Substitutions in an antibody Fv directed against urease subunit gamma

The target was urease subunit gamma from Ureaplasma parvum serovar 3: MNLSLREVQKLLITVAADVARRRLARGLKLNYSEAVALITDHVMEGARDGKLVADLMQSAREVLRVDQVMEGVDTMVSIIQVEVTFPDGTKLVSVHDPIYK

The starting Fv was: VH: QVQLVESGGGVVRPGRSLRLSCAASGFTFFELDFNWVRQAPGKGLEWVAYIDSYGGDIYYRDSVKGRFTISRDDSKNTLYLQMNSLRTEDTAVYYCARNQGFTISLDMPLILMDVWGLGTTVTVSS VL: DIVMTQSPLSLSVTPGEPASISCRSSQSVVNKYDESQLDWYLQKPGHSPQLLIYLASYRLSGVPDRFSGSGSGTEYTLKISRVEAEDVGVYYCMQSLQWPLTFGQGTKLEIK

Antibody residues carry the prefix H: or L: for the heavy or light chain and are numbered sequentially along each chain; target residues have no prefix. The site combined a helical surface, including I13, V36, T40 and M44, with a strand running from I79 to E83. CDR-H3 paired with this strand through backbone hydrogen bonds, CDR-H1 lay against Y32 and M76, and the light chain reached across to L92 and H96.

All structures and effects were computed, and none was measured by experiment. Each mutant was built on the best design so far, the template, and replaced it only if predicted to bind better.

The first mutant was H:L32→V + L:Y54→M + L:L60→Q. H:L32 had rested on Y32 and M76, L:Y54 had contacted I79 and hydrogen-bonded to H96, and L:L60 had grazed S78. Carrying these substitutions, the Fv was predicted to bind worse than the template. The valine kept only M76, the methionine kept only I79, and the glutamine had no stable partner. Lost contact with the target's rings may have mattered, but the individual effects could not be separated.

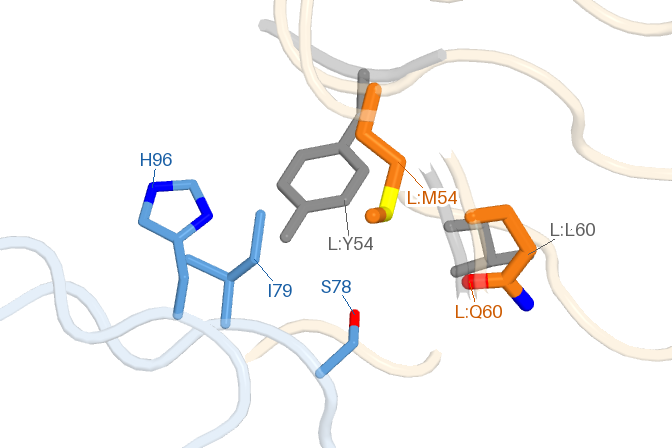
L:Y54→M and L:L60→Q near S78, I79 and H96, with old side chains gray, new ones orange and target residues blue. These views use one predicted model apiece and draw its polar contacts as dashes; a bond that most other predictions lack is treated as absent in the text.

In H:T28→M + L:Y33→I + L:L55→G, the threonine had touched M76, the tyrosine had hydrogen-bonded to E83 while lying against K91 and L92, and the leucine had made only glancing contacts. Predicted affinity fell far below that of the template. H:M28 added V73, but L:I33 retained only L92 and L:G55 made no lasting contact. Removal of the tyrosine was a plausible cause, though it was not tested alone.

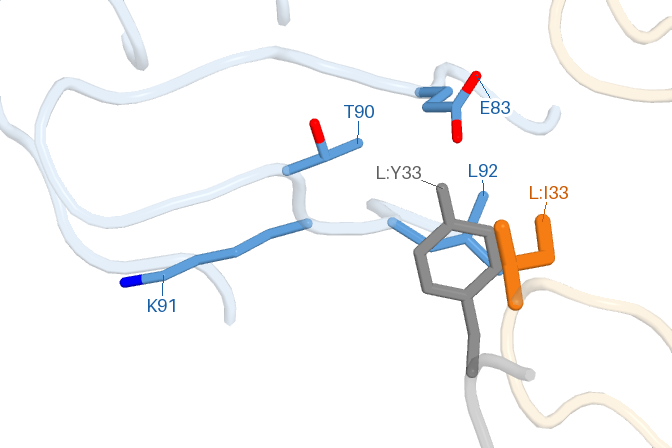
L:Y33→I beside E83, T90, K91 and L92.

H:F102→G removed a ring that had packed against V36 and I80, at a position whose backbone bonded to I79 and Q81. With this substitution, modelled binding held about steady. Glycine kept the backbone bond to Q81 and gained one to Y32, suggesting that the ring was dispensable.

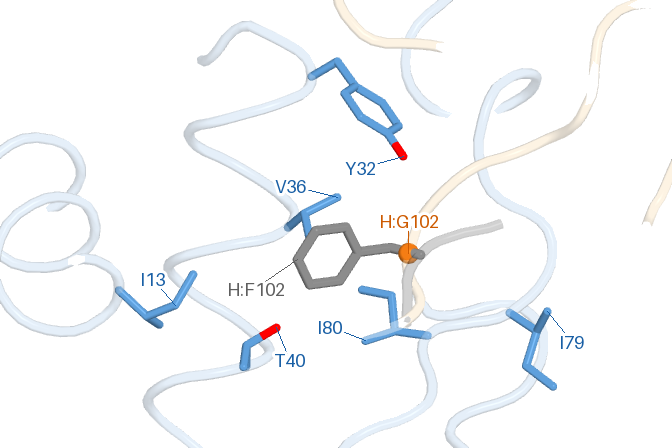
H:F102→G among Y32, V36, I79 and I80.

H:Q100→L replaced a glutamine that had lain along M76 to S78 and hydrogen-bonded to T75 and S78. Introduced into the template, it produced a predicted loss in binding. Leucine still touched M76 and S78, but the hydrogen bonds disappeared, as did that from H:R98 to T75. This stretch of the target apparently needed a polar partner.

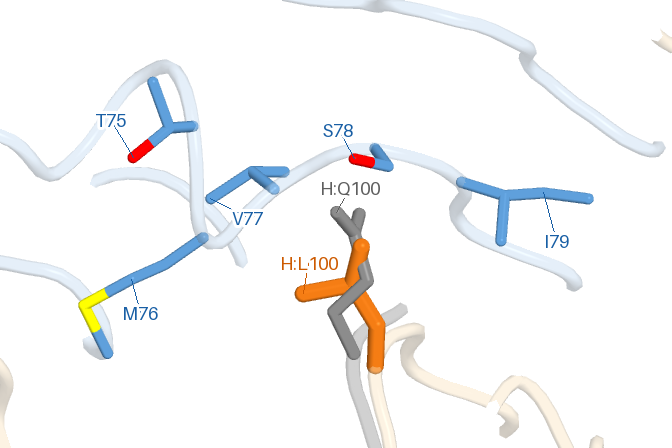
H:Q100→L beside T75 to I79.

H:E31→Y + H:L32→Q + H:F102→G combined the same ring removal with changes to a glutamate that had bonded to S33 and the leucine that had covered Y32 and M76. This Fv was expected to bind worse than the template. H:Y31 reached I13, A16 and S33, H:Q32 scarcely met the target, and H:G102 kept its bond to Q81. Since the glycine alone had been tolerated, the CDR-H1 changes were probably involved.

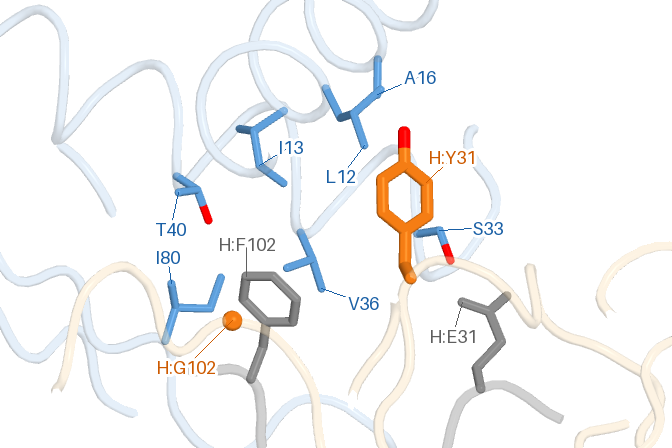
H:E31→Y and H:F102→G near I13, A16, S33, V36 and I80.

H:E31→D + H:F102→Y + L:N31→H altered the glutamate at Y32 and S33, the ring at V36 and I80, and an asparagine without a regular partner. Computed affinity increased, and this mutant became the template. H:D31 still contacted Y32 and S33, H:Y102 reproduced the contacts of phenylalanine, and L:H31 remained unengaged. The salt bridge from H:D107 to R6 was lost, and the contacts did not explain the gain.

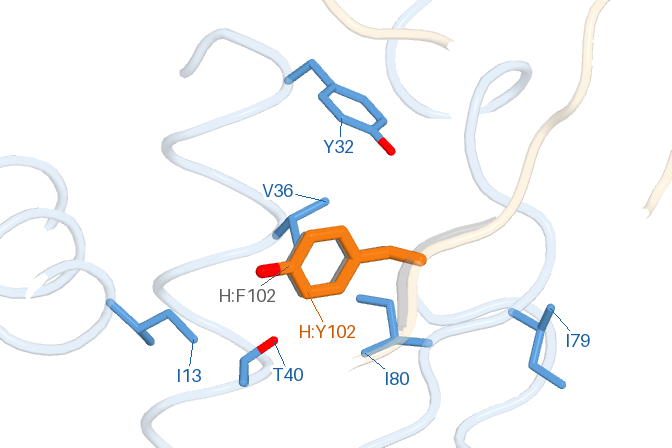
H:F102→Y among Y32, V36, I79 and I80.

H:G101→D placed a side chain where glycine had lightly brushed Y32, M76, V77 and I79. With it, predicted binding weakened greatly. The aspartate's backbone bonded to Y32, but H:R98 and H:Q100 both lost their bonds to T75. A charged group probably fitted poorly in this close, largely nonpolar space, or the loop needed the flexibility of glycine.

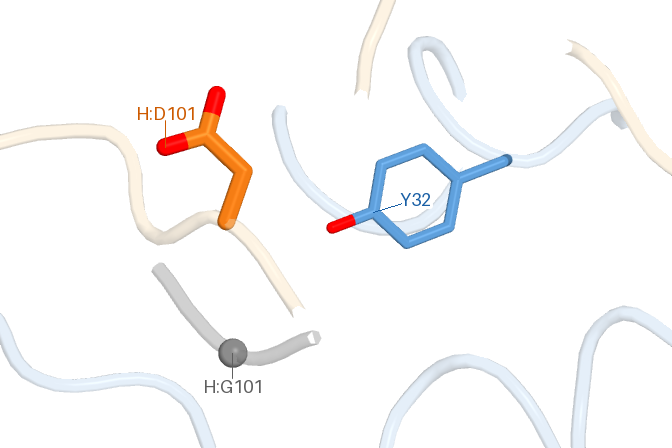
H:G101→D near Y32, with the old binder superimposed on the new pose.

H:L106→Q changed a leucine that had no persistent target contact in this template. The substitution produced essentially no net change in modelled binding. Glutamine settled against R6 while H:I104 lost I13 and H:L110 lost I79, so gains and losses may have cancelled. Leucine was retained.

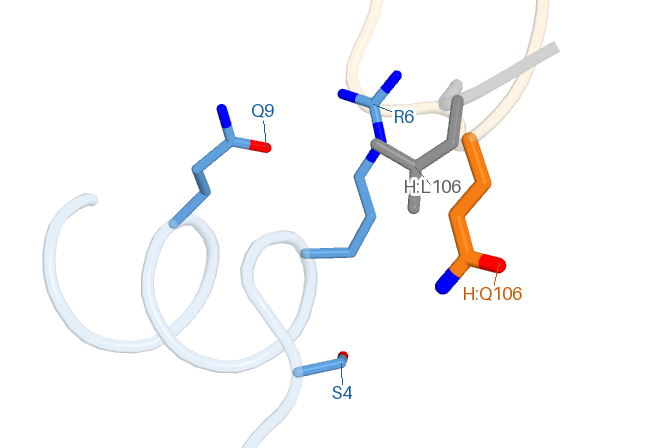
H:L106→Q near S4, R6 and Q9.

H:Q100→N shortened by one methylene the amide side chain at T75 to S78. Carrying it, the Fv was predicted to bind better, and it became the template. Asparagine preserved the hydrogen bonds and added others to the backbone of V77 and S78. The shorter side chain probably let the two main chains approach more closely.

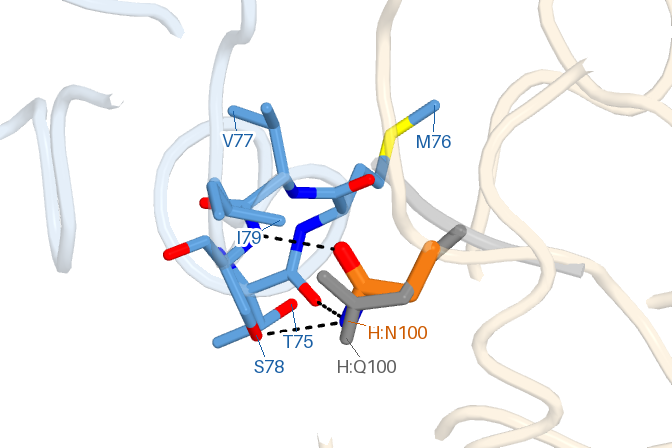
H:Q100→N beside T75 to I79.

L:Y58→S removed a ring that had leaned on H96. Computed affinity roughly matched that of the template, which was kept. Serine hardly reached H96, so this packing seemed to contribute little.

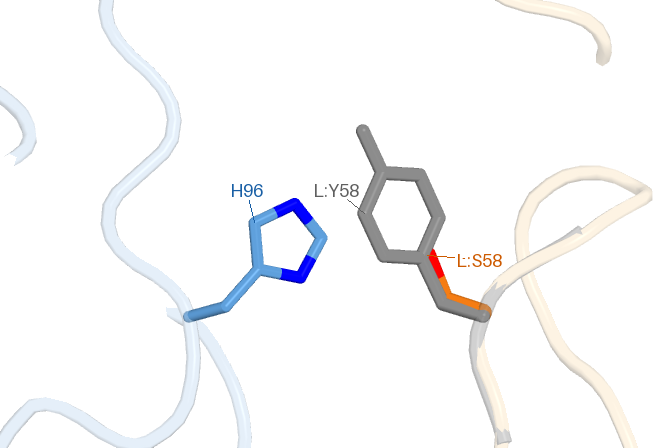
L:Y58→S beside H96.

H:I104→R replaced a residue that had packed against I13 and V82 while its backbone paired with Q81 and E83. With arginine, predicted binding weakened. The pairing survived, and the longer side chain reached K10 and M44 but left I13. Placing a positive charge among nonpolar residues and beside a lysine probably cost more than the added reach returned.

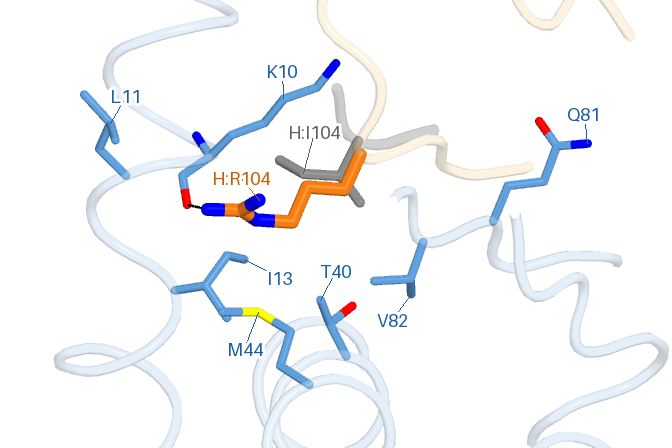
H:I104→R among K10, I13, M44 and V82.

H:Y102→R exchanged the ring lying on V36 and I80 for a flexible, charged side chain. It produced no appreciable change in computed binding, and tyrosine stayed. Arginine lost the packing but kept the backbone bonds to I79 and Q81, again suggesting that the main chain mattered most here.

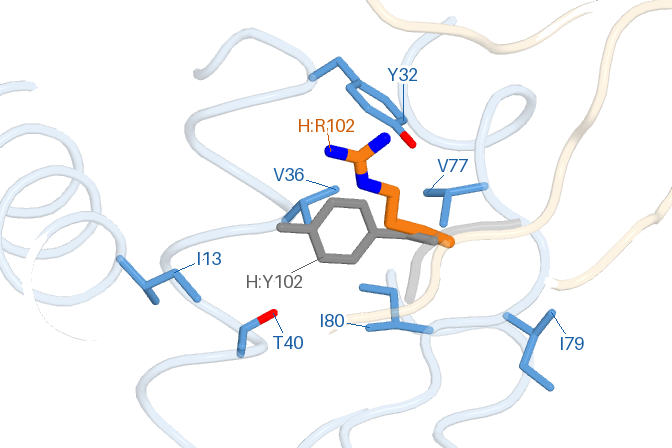
H:Y102→R among Y32, V36, I79 and I80.

H:I104→F put an aromatic ring in place of the isoleucine at I13 and V82. The resulting Fv was predicted to bind better and became the template. Phenylalanine kept those contacts and the backbone pairing, and extended to Q9, K10, T40 and M44. It appeared to fill a pocket between helices and strand more fully than isoleucine, without the charge of arginine.

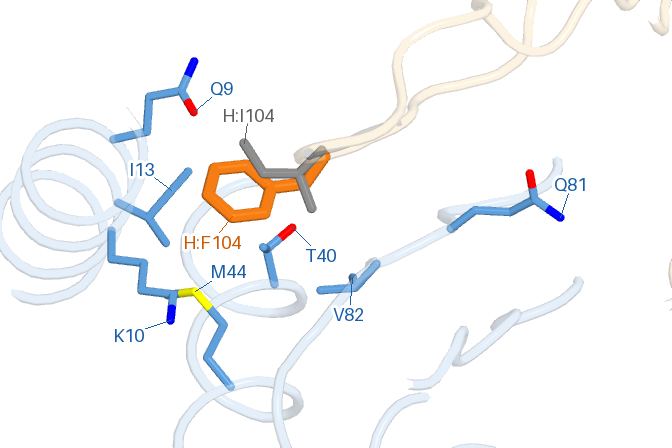
H:I104→F among Q9, K10, I13, T40, M44 and V82.

H:N100→S further shortened the residue that had bonded to T75 and S78 and rested against V77. Predicted affinity increased slightly, and serine was carried forward. Only the backbone and side-chain hydrogen bonds to S78 remained. The contacts alone did not account for the gain, although a small polar residue may have fitted with less strain.

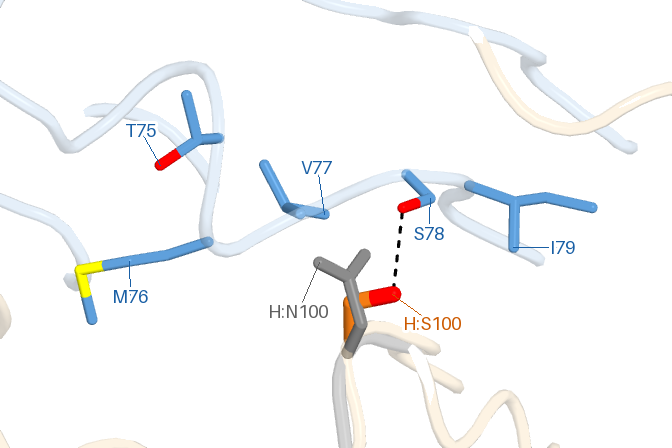
H:N100→S beside T75 to I79.

L:Y54→T changed the framework tyrosine that had covered I79 and hydrogen-bonded to H96. With threonine, modelled binding held roughly steady, and the template stood. L:T54 only skimmed I79, but L:Y58 picked up I79 and a bond to D97, perhaps in compensation.

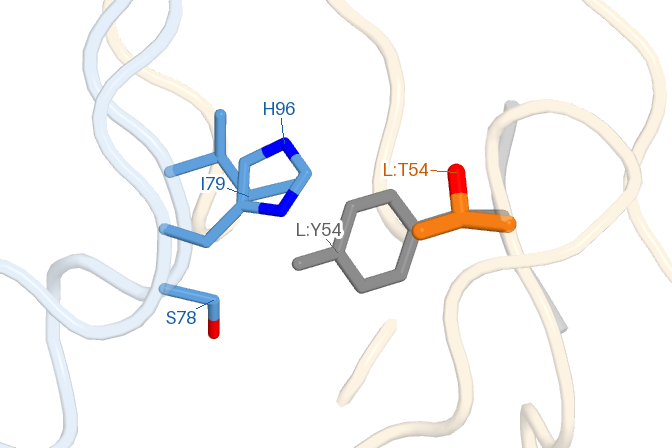
L:Y54→T near S78, I79 and H96.

H:Y102→F restored the original ring against V36 and I80. Introduced into the template, it left predicted binding about the same and was not adopted. Its packing and backbone bonds were unchanged. The hydroxyl thus seemed unimportant, at least in this background, which cast doubt on its part in the earlier triple mutant's gain.

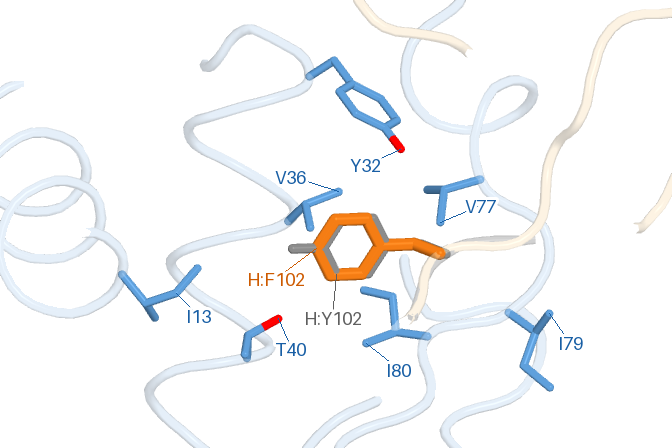
H:Y102→F among Y32, V36, I79 and I80.

The best design carried H:E31→D + H:Q100→S + H:F102→Y + H:I104→F + L:N31→H. It was predicted to bind far better than the starting Fv, and its interface was modelled with confidence.

Its sequence was: VH: QVQLVESGGGVVRPGRSLRLSCAASGFTFFDLDFNWVRQAPGKGLEWVAYIDSYGGDIYYRDSVKGRFTISRDDSKNTLYLQMNSLRTEDTAVYYCARNSGYTFSLDMPLILMDVWGLGTTVTVSS VL: DIVMTQSPLSLSVTPGEPASISCRSSQSVVHKYDESQLDWYLQKPGHSPQLLIYLASYRLSGVPDRFSGSGSGTEYTLKISRVEAEDVGVYYCMQSLQWPLTFGQGTKLEIK

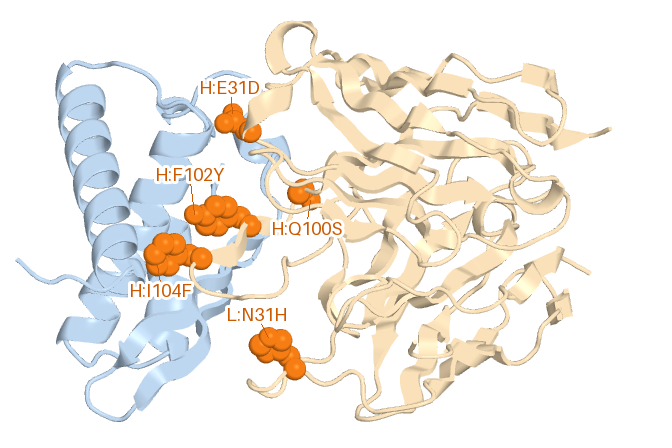
The final complex, with the target pale blue, the Fv pale orange and side chains that differ from the start as orange spheres.

Overall, the predictions favored a CDR-H3 that paired its backbone with S78, I79, Q81 and E83 through positions H:100, H:102 and H:104. They preferred a small polar side chain at H:100 to bond with S78, glycine over aspartate at H:101, and a large nonpolar ring at H:104 to fill the space bounded by I13, T40, M44 and V82. H:102 accepted very different side chains, and H:106, L:54 and L:58 each tolerated a single polar substitution. On the weaker evidence of combined substitutions, the predictions also favored aspartate at H:31, leucine at H:32 against Y32 and M76, and tyrosine at L:33 against E83. The changes to avoid were a nonpolar side chain at H:100, an acidic one at H:101 and a positive charge in the pocket at H:104.